User: The target is an acyltransferase from Agathobacter rectalis, and the binder is an antibody Fv.

Target sequence: MKINRHAIIHGGGEIRSPWNVVIGNSVIGVGAILDGRNGIEIEDDVVLATGVWIWTEEHDAEDPYFRVLDKGGKVIIKRHVWIGNRVVILPKITVNEGAVLAASSVVTKDCDSFTMYGGVPAKEIHKRNNQLKYSNVTKGVWPLY

Starting Fv: VH: QVQLVQSGAEVKKPGSSVKVSCKASGGSLSFAILSWVRQAPGQGLEWMGWIIPFFGFTNYAQKFQGRVIITADESSNTAYMELNSLKSEDTAVYYCAKDNDSSDEFELLTFDRDNLIWGQGTMVTVSS VL: DIVLTQTPLSLPVSLGDQASISCRSSQSVVDSNGNTNLHWYLQKPGQSPKLLIYKVSNRASGVPDRFSGSGSGTDFTLKISRVEAEDLGVYFCSQVDPSLRITFGAGTKLELK

In silico complex, binder last:
């Protein structure tokens, strides 16, 4: 497992296949499950709150032998992402820079940059207007972290 | 138990602006979804917009787009609503209201939120 | 935007009467989690609105069981089985859309005949 020396990883969690997990200068909250079987990359300035689960493997329920087939995939969490309590991220997902994931969400598709998602399955709630205006960026929110 | 306390009543002239404050106690506004809602005398409730203070995200009703500015100061745990270019039809009681379930910094938008906690309201009178 | 249409706008009653208030939405109010985010508030004179019923049929804490909510699709109803003096005021339905925007019905004034 490759971890930035300034990363903070709280206890009570689990990391599977840690040789496939890369963590930048980020915070991993209590009780996280990081399934690195197909790779996890967490960039800098990411916050995972309590009980976040990242899965990179799944088996095909329609396979008569319940084998792990080519349905898994790497998860990439880009910089400045904020992930709320008990969020679940499914395989093959990229969470793009500055995305916000609301608590208890299940992420089934890639998340756009600077966009807030929530629900089961997670859907877009709000796209940050500060892509067009500096005033939202200067309110002591997101870019200051 | 979160409580919302708003600033006092105001009398304004047409063409001026008003800024109403909403201070929270007993819980943080930072990860709350805080809305502003107004009620003209004898009329219904009209949602104006919301803010999530920590992220600075705002969403405004189309009717108020361009005239309303919703802000927050996390250090004072206070939200603000500013309404510009006031007209007589802006005479109303202005309420702040927040989701009940935002006491944890990381519980943003728990999808069990279904209750609003309301401030006491602020009467704004626009008259010449 | 979603429009909520309440009927009637005024509902004169005698104490002990049954009361029924309708709220119709212009679109579905079901969210991505399958919840129907249609709520009911009571506003008494000089007070802020207070929650009565959430997600169609669930009574808020402290709300008497003479209040009930029902409905499906786009049509919703609040019923009061036996009106008491403390129930007088204005009733609003509300909904919260996927962008967390709020819409209110115009209100129904429950008043003595």
């Amino acid at each position: 497992m490759k971890i930035n020396r300034h990363a903070i990883i709280h206890g009570g969690g689990e990391i599977r296949s840690p040789w496939n997990v890369v963590i930048g200068n980020s915070v991993i909250g209590v009780g996280a499950i990081l399934d690195g079987r197909n790779g996890i990359e967490i960039e800098d300035d990411v916050v995972l709150a309590t009980g976040v689960w990242i899965w990179t493997e799944e088996h095909d329920a329609e396979d008569p032998y319940f084998r792990v087939l080519d349905k898994g995939g790497k998860v990439i969490i880009k910089r400045h992402v904020w992930i709320g309590n008990r969020v679940v991220i499914l395989p093959k997902i990229t969470v793009n820079e500055g995305a916000v994931l609301a608590a208890s969400s299940v992420v089934t598709k890639d998340c756009d940059s600077f966009t807030m998602y929530g629900g089961v399955p997670a859907k877009e709630i709000h796209k940050r207007n500060n892509q067009l205006k500096y005033s939202n960026v200067t309110k002591g929110v997101w870019p200051l972290y | 138990q979160v409580q919302l306390v708003q600033s006092g009543a105001e009398v304004k002239k047409p063409g001026s602006s008003v800024k109403v404050s909403c201070k929270a106690s007993g819980g943080s506004l930072s990860f709350a979804i805080l809305s502003w809602v107004r009620q003209a005398p004898g009329q219904g409730l009209e949602w104006m917009g919301w803010i999530i203070p920590f992220f600075g995200f705002t969403n405004y009703a189309q009717k108020f787009q361009g005239r309303v500015i919703i802000t927050a100061d996390e250090s004072s745990n206070t939200a603000y609503m500013e309404l510009n270019s006031l007209k007589s039809e802006d005479t109303a009681v202005y309420y702040c209201a927040k989701d009940n379930d935002s006491s944890d910094e990381f519980e943003l938008l728990t999808f069990d939120r279904d209750n609003l906690i309301w401030g006491q309201g602020t009467m704004v009178t626009v008259s010449s | 935007d979603i429009v909520l249409t309440q009927t009637p706008l005024s509902l004169p009653v005698s104490l002990g009467d049954q009361a029924s208030i309708s709220c119709r939405s212009s679109q579905s109010v079901v969210d991505s989690n399958g919840n129907t985010n249609l709520h009911w508030y009571l506003q008494k004179p000089g007070q802020s609105p207070k929650l009565l019923i959430y997600k169609v049929s669930n009574r808020a804490s402290g709300v008497p069981d003479r209040f009930s909510g029902s409905g499906s699709g786009t049509d919703f109803t609040l019923k009061i089985s036996r009106v008491e003096a403390e129930d007088l005021g204005v009733y609003f339905c509300s909904q919260v859309d996927p962008s967390l925007r709020i819409t209110f019905g115009a209100g129904t004034k429950l008043e003595l005949k």

What site does the Fv cover?

Expert: It covers a largely hydrophobic patch of loops and strands, including target Trp82, Val100, Met116 and Ile125, along with polar Asn85, Arg86, His126 and Arg128. All structures and rankings here come from computer prediction, with nothing measured in an assay. Binder residues are marked heavy or light, and unmarked residues are the target's. Numbering runs sequentially along each chain.

User: What does heavy F111L + light S32T + light L100W do?

Expert: In the starting design, our parent, heavy Phe111 grazes Ile125, light Ser32 skims the loop from Gly118 to Pro121, and light Leu100 packs against Ile125. The mutant ranks far worse and has no reliable pose. Tryptophan may be too bulky beside Ile125, but the replacements cannot be separated.

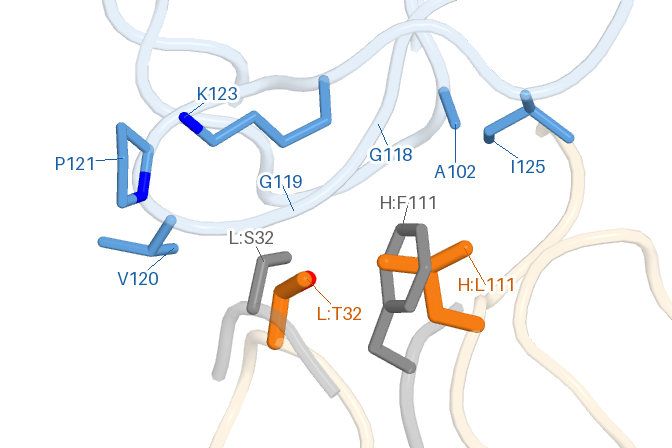
Heavy F111L + light S32T, with old side chains in gray, new ones in orange, and target residues including Val120, Pro121 and Ile125 in blue. In every panel, a dashed line is a polar contact in that particular model; the text counts only contacts that most of the models share.

User: And heavy F57L + heavy E107M?

Expert: Heavy Phe57 in CDR-H2 lies against Val100, Met116, His126 and Arg128. Heavy Glu107 in CDR-H3 hydrogen-bonds to Asn85 and forms a salt bridge with Arg86. This pair ranks much lower, with no dependable placement. Losing the ring, the charge or both could be responsible.

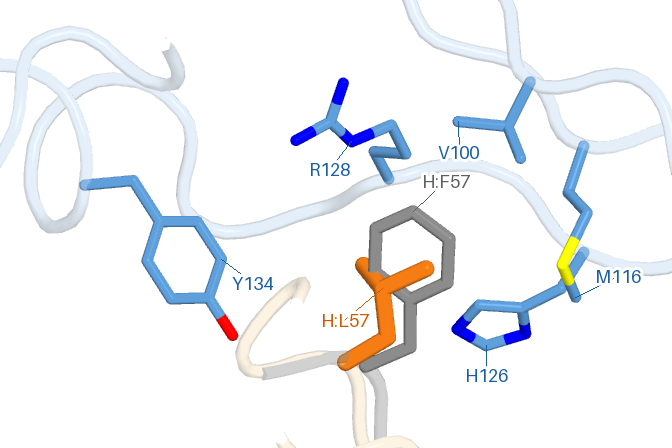
Heavy F57L with target Val100, Met116, His126 and Arg128.

User: What about heavy F106W + heavy L108I?

Expert: In CDR-H3, heavy Phe106 contacts Val47, Ala49 and Trp82 and pairs its backbone with that of Asn85, while heavy Leu108 brushes Val100, Ala102 and Ala103. The mutant ranks about level, so the parent stays. In a shifted pose, heavy Trp106 only grazes Pro143, but heavy Ile108 meets Ala49 and Pro143, and heavy Leu109 gains Trp82, Gly84 and Val100. Gains and losses seem to cancel.

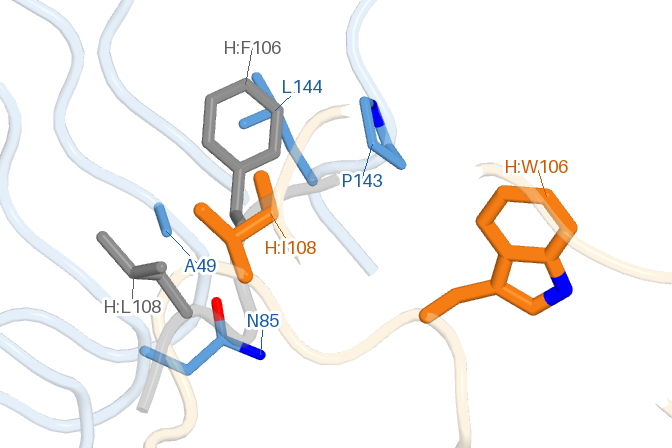
Heavy F106W + heavy L108I near target Ala49, Asn85 and Pro143, with the old binder laid onto the new pose.

User: How does heavy L108F + light S99K fare?

Expert: Heavy Leu108 has only those glancing contacts, and light Ser99 in CDR-L3 just reaches Ile125. This mutant ranks better and becomes the parent. The pose shifts, seating heavy Phe108 against Ala49, Trp82, Pro143 and Leu144, while light Lys99 skims Glu124 and Ile125. Heavy Leu109 trades Ala102 for Trp82, Gly84 and Val100, heavy Phe106 leaves Trp82, and heavy Glu107 loses its Asn85 hydrogen bond. A flat ring filling a hydrophobic patch is a plausible cause, though the lysine may contribute.

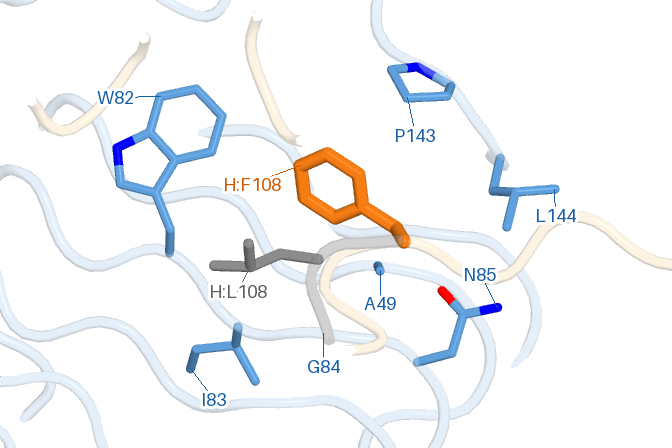
Heavy L108F among target Ala49, Trp82, Pro143 and Leu144, with the old binder laid onto the new pose.

User: What happens with heavy F106Y + heavy D112E?

Expert: Heavy Phe106 now rests on Pro143 and Leu144, and heavy Asp112 has no lasting target contact. The result ranks lower than the parent. The pose moves again, with heavy Tyr106 on Ala49 and bonded to the Asn85 backbone. Heavy Glu107 regains its Asn85 bond and heavy Leu109 gains Ala102 and Met116, but heavy Phe108 loses Ala49, Pro143 and Leu144, which may outweigh those gains.

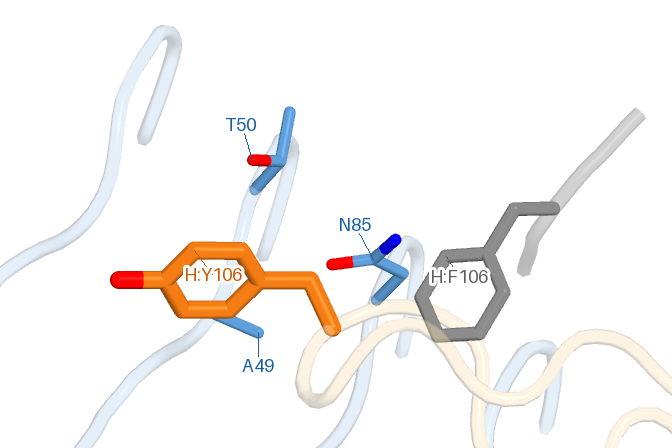
Heavy F106Y beside target Ala49, Thr50 and Asn85, with the old binder laid onto the new pose.

User: And heavy I33L + heavy F106Y + heavy T110S?

Expert: Heavy Ile33 in CDR-H1 makes no consistent contact, heavy Phe106 sits on Pro143 and Leu144, and heavy Thr110 brushes Ala103. This combination ranks higher and is carried forward as the parent. Heavy Tyr106 packs against Pro143 and makes a backbone hydrogen bond to Asn85. Heavy Leu33 and heavy Ser110 add no contacts, and heavy Leu109 loses Val100. The same tyrosine appears in the previous mutant, so its companions probably matter, perhaps through loop shape.

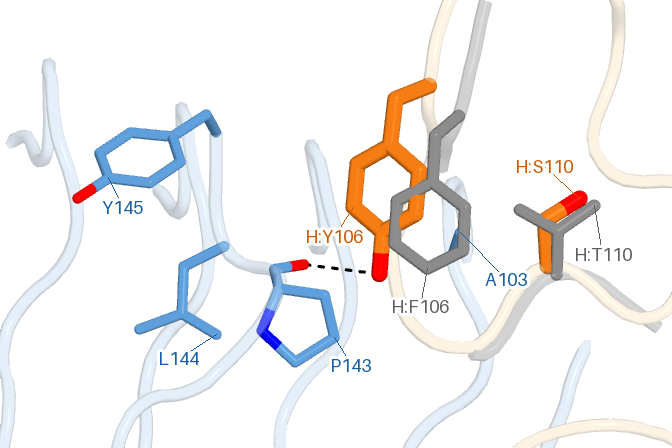
Heavy F106Y + heavy T110S with target Ala103, Pro143, Leu144 and Tyr145.

User: What comes of heavy I52F + heavy F55V + light P98Y?

Expert: Heavy Ile52 contacts Met116, and light Pro98 grazes Ile125. Heavy Phe55 spans Trp82, Val100 and Leu132, with a backbone hydrogen bond to Arg128. The mutant ranks far lower. Heavy Phe52 keeps Met116 and light Tyr98 stays peripheral, but heavy Val55 retains only Val100, and heavy Phe31 loses Trp82. Valine is probably too short to cover what the ring does.

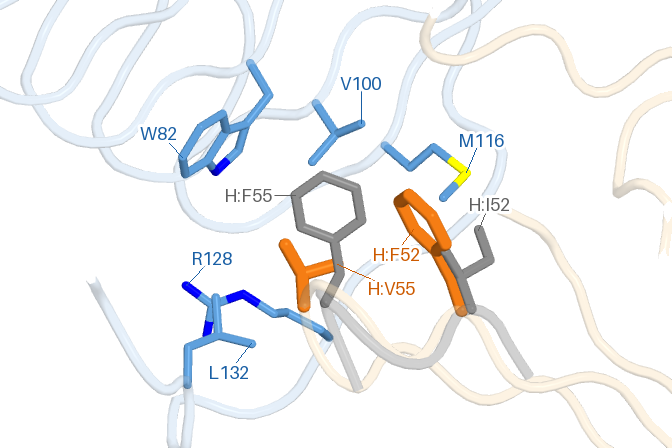
Heavy F55V + heavy I52F with target Trp82, Val100, Met116 and Leu132.

User: How about heavy Y106K + heavy F108R?

Expert: Both old residues contact Pro143 and hydrogen-bond to Asn85 through their backbones, and heavy Phe108 also covers Ala49, Trp82 and Leu144. The pair ranks much worse. Heavy Lys106 holds no stable contact, heavy Arg108 merely brushes Asn85, and heavy Leu109 loses Ile83. Positive charges likely suit neither this nonpolar surface nor nearby Arg86.

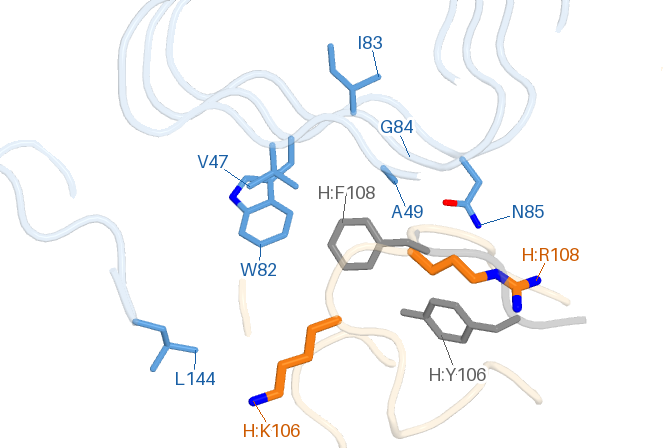
Heavy F108R + heavy Y106K with target Ala49, Trp82, Asn85 and Leu144.

User: Where does heavy W50F + heavy F54L + light K99I land?

Expert: In CDR-H2, heavy Trp50 leans on His126 and heavy Phe54 on Trp82 and Trp142, while light Lys99 skims Glu124 and Ile125. The mutant ranks far below the parent, and its pose is uncertain. Shrinking both aromatics may remove useful ring packing, although losing the lysine could matter too.

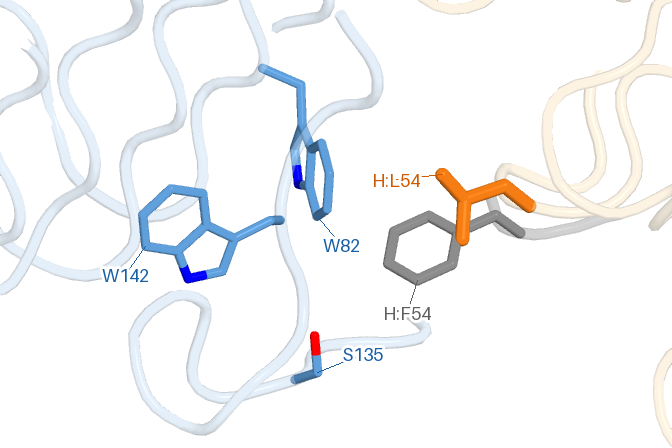
Heavy F54L with target Trp82, Ser135 and Trp142.

User: And heavy I52T + heavy T58D + light L100A?

Expert: Heavy Ile52 rests on Met116, heavy Thr58 makes a backbone hydrogen bond to His126, and light Leu100 covers Ile125. This one ranks far worse, without a trustworthy pose. Threonine and alanine offer less hydrophobic surface to Met116 and Ile125, which is one possible cause, and the added charge is another.

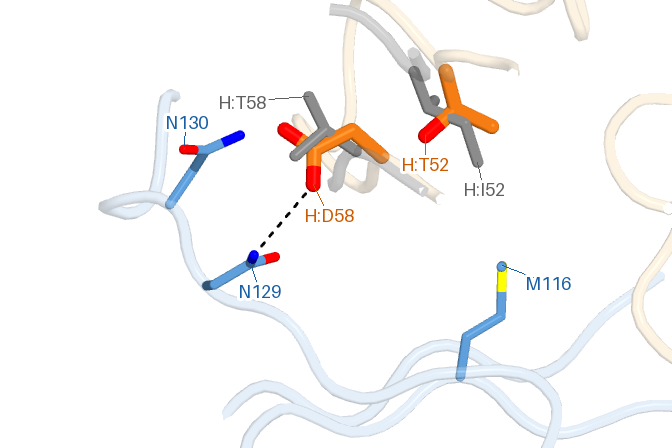
Heavy T58D + heavy I52T with target Met116, Asn129 and Asn130.

User: What does heavy F54Y + heavy L109V do?

Expert: Heavy Phe54 touches Trp82 and Trp142. Heavy Leu109 lies along Trp82, Ile83 and Gly84 and pairs its backbone with that of Ala103. The mutant ranks much lower. Heavy Tyr54 keeps only Trp142, and heavy Val109 keeps the backbone bond but none of the packing. Heavy Phe111 gains Ile125, while heavy Phe108 loses its bond to the Asn85 backbone. Poorer coverage of Trp82 may explain the drop.

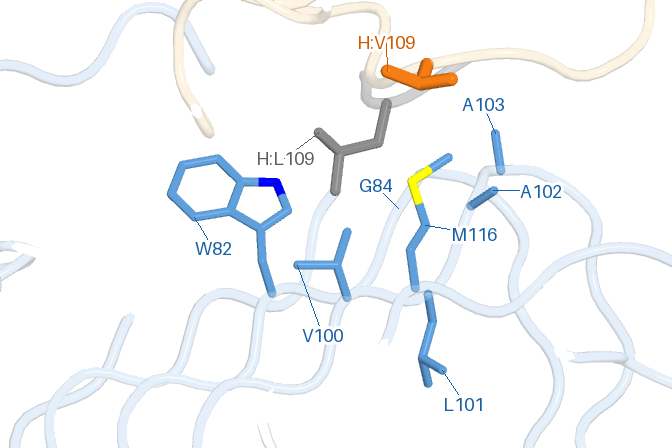
Heavy L109V with target Trp82, Gly84, Val100 and Ala103.

User: What about heavy F54Y + heavy F57I + heavy Y106E?

Expert: Heavy Phe54 contacts Trp82 and Trp142; heavy Phe57 contacts Val100, Met116, His126 and Arg128; and heavy Tyr106 engages Asn85 and Pro143. The ranking is essentially unchanged, and the parent is kept. Heavy Tyr54 holds both tryptophans, heavy Ile57 keeps Met116 and Arg128, and heavy Glu106 only grazes Tyr145. New packing of heavy Phe55 on Arg128 and heavy Asn59 on His126 may compensate. Since heavy F54Y is tolerated here, heavy L109V looks the likelier problem in the previous mutant.

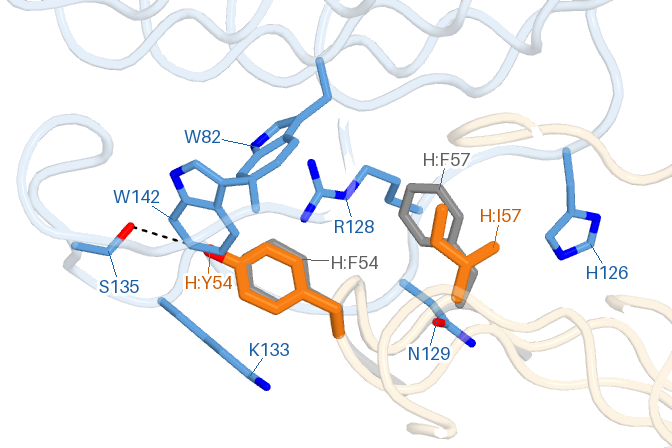
Heavy F57I + heavy F54Y with target Trp82, His126, Arg128 and Trp142.

User: How does heavy F57V + heavy F108I + light P98L fare?

Expert: Heavy Phe57 has the contacts just described, heavy Phe108 covers Ala49, Trp82, Pro143 and Leu144, and light Pro98 brushes Ile125. Together the replacements rank far worse. Heavy Val57 gives up Val100 and Met116, heavy Ile108 loses Ala49, Trp82 and the bond to the Asn85 backbone, and light Leu98 stays marginal. Neighboring contacts rearrange, but apparently cannot make up for the shorter reach of the branched side chains.

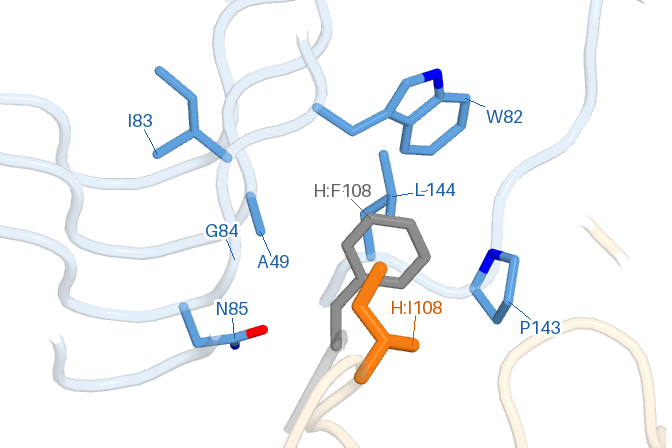
Heavy F108I with target Ala49, Trp82, Pro143 and Leu144.

User: And heavy F108W + light P98L + light L100I?

Expert: Heavy Phe108 occupies that same patch, while light Pro98 skims Ile125 and light Leu100 presses against it. The mutant ranks far lower. The light chain contacts change little. Heavy Trp108 keeps Trp82 and Leu144 but loses Ala49, Pro143 and the Asn85 backbone pairing, and heavy Leu109 exchanges Trp82 and Ile83 for Val100. The larger ring may unseat the loop.

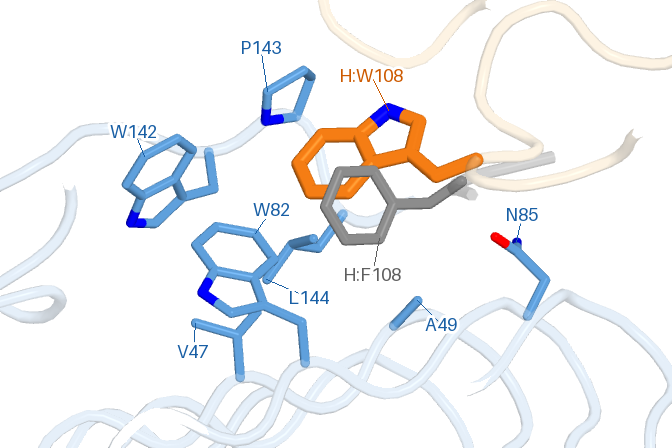
Heavy F108W with target Ala49, Trp82, Asn85 and Leu144.

User: What happens with heavy F31I + heavy F57L + light K99R?

Expert: Heavy Phe31 in CDR-H1 meets Trp82, Trp142 and Pro143; heavy Phe57 covers Val100, Met116, His126 and Arg128; and light Lys99 grazes Glu124 and Ile125. This set ranks much worse. Heavy Ile31 only brushes Pro143, heavy Leu57 loses Val100, and light Arg99 remains peripheral. Given the earlier tolerance of heavy Ile57, losing the heavy Phe31 ring is the stronger suspect.

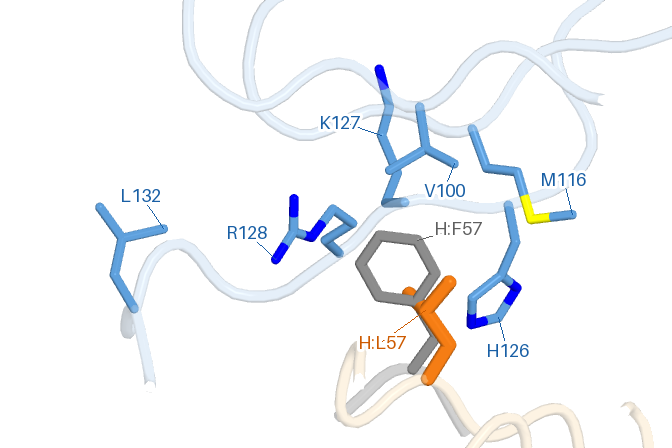
Heavy F57L with target Val100, Met116, His126 and Arg128.

User: How about heavy E107L + light P98L + light K99Y?

Expert: Heavy Glu107 forms the salt bridge with Arg86, and light Pro98 and light Lys99 both skim Ile125. The mutant ranks far beneath the parent. Heavy Leu107 finds no steady partner, light Leu98 stays marginal, and light Tyr99 packs against Ile125. Heavy Phe108 and heavy Leu109 both leave Trp82, and the former loses its Asn85 backbone pairing. The salt bridge may help position CDR-H3.

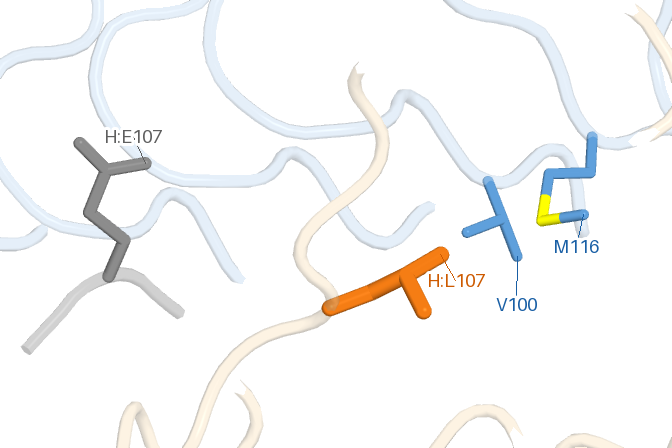
Heavy E107L with target Val100 and Met116, the old binder laid onto the new pose.

User: What comes of heavy F57V + heavy F111W + light K99D?

Expert: Heavy Phe57 lies on Val100, Met116, His126 and Arg128, heavy Phe111 on Ala102 and Met116, and light Lys99 just reaches Glu124 and Ile125. It ranks far worse, with no reliable pose. Valine may leave a gap, tryptophan may crowd Met116, or aspartate may repel Glu124, but no contacts are available to settle it.

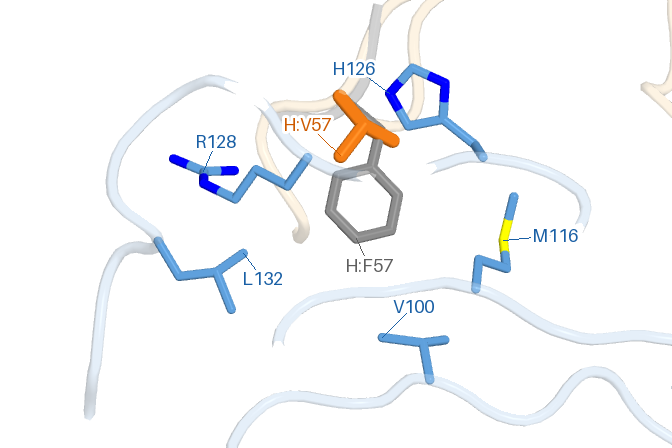
Heavy F57V near target Val100, Met116, His126 and Arg128, with the mutant laid onto the parent's pose.

User: Which design ranks highest overall?

Expert: The one carrying heavy I33L + heavy F106Y + heavy L108F + heavy T110S + light S99K. It ranks far better than the start, and its interface is predicted with confidence.

Final Fv: VH: QVQLVQSGAEVKKPGSSVKVSCKASGGSLSFALLSWVRQAPGQGLEWMGWIIPFFGFTNYAQKFQGRVIITADESSNTAYMELNSLKSEDTAVYYCAKDNDSSDEYEFLSFDRDNLIWGQGTMVTVSS VL: DIVLTQTPLSLPVSLGDQASISCRSSQSVVDSNGNTNLHWYLQKPGQSPKLLIYKVSNRASGVPDRFSGSGSGTDFTLKISRVEAEDLGVYFCSQVDPKLRITFGAGTKLELK

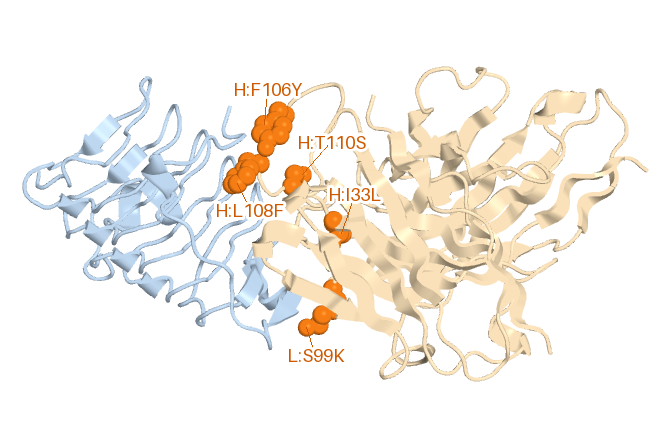
The whole final complex, with the target in pale blue, the binder in pale orange and side chains that differ from the start as orange spheres.

User: What does this target want from a binder?

Expert: The predictions favor close hydrophobic packing around target Trp82, from phenylalanines at heavy 31, 55 and 108, an aromatic ring at heavy 54 and leucine at heavy 109. Fit at heavy 108 looks particular, since mutants with isoleucine, tryptophan or arginine in place of phenylalanine all rank far lower. CDR-H3 also supplies backbone hydrogen bonds to Asn85 and Ala103, and heavy Glu107 pairs with Arg86. Beside this core, the predictions favor keeping heavy Ile52 and heavy Phe111 on Met116, heavy Trp50 on His126 and light Leu100 on Ile125.

Heavy 106 appears more permissive. Phenylalanine is the safest choice at heavy 57, although isoleucine is tolerated in one combination. The changes to avoid are shrinking the core side chains, putting positive charge on the nonpolar patch and removing the salt bridge. Every mutant combines replacements, so each of these preferences is an inference.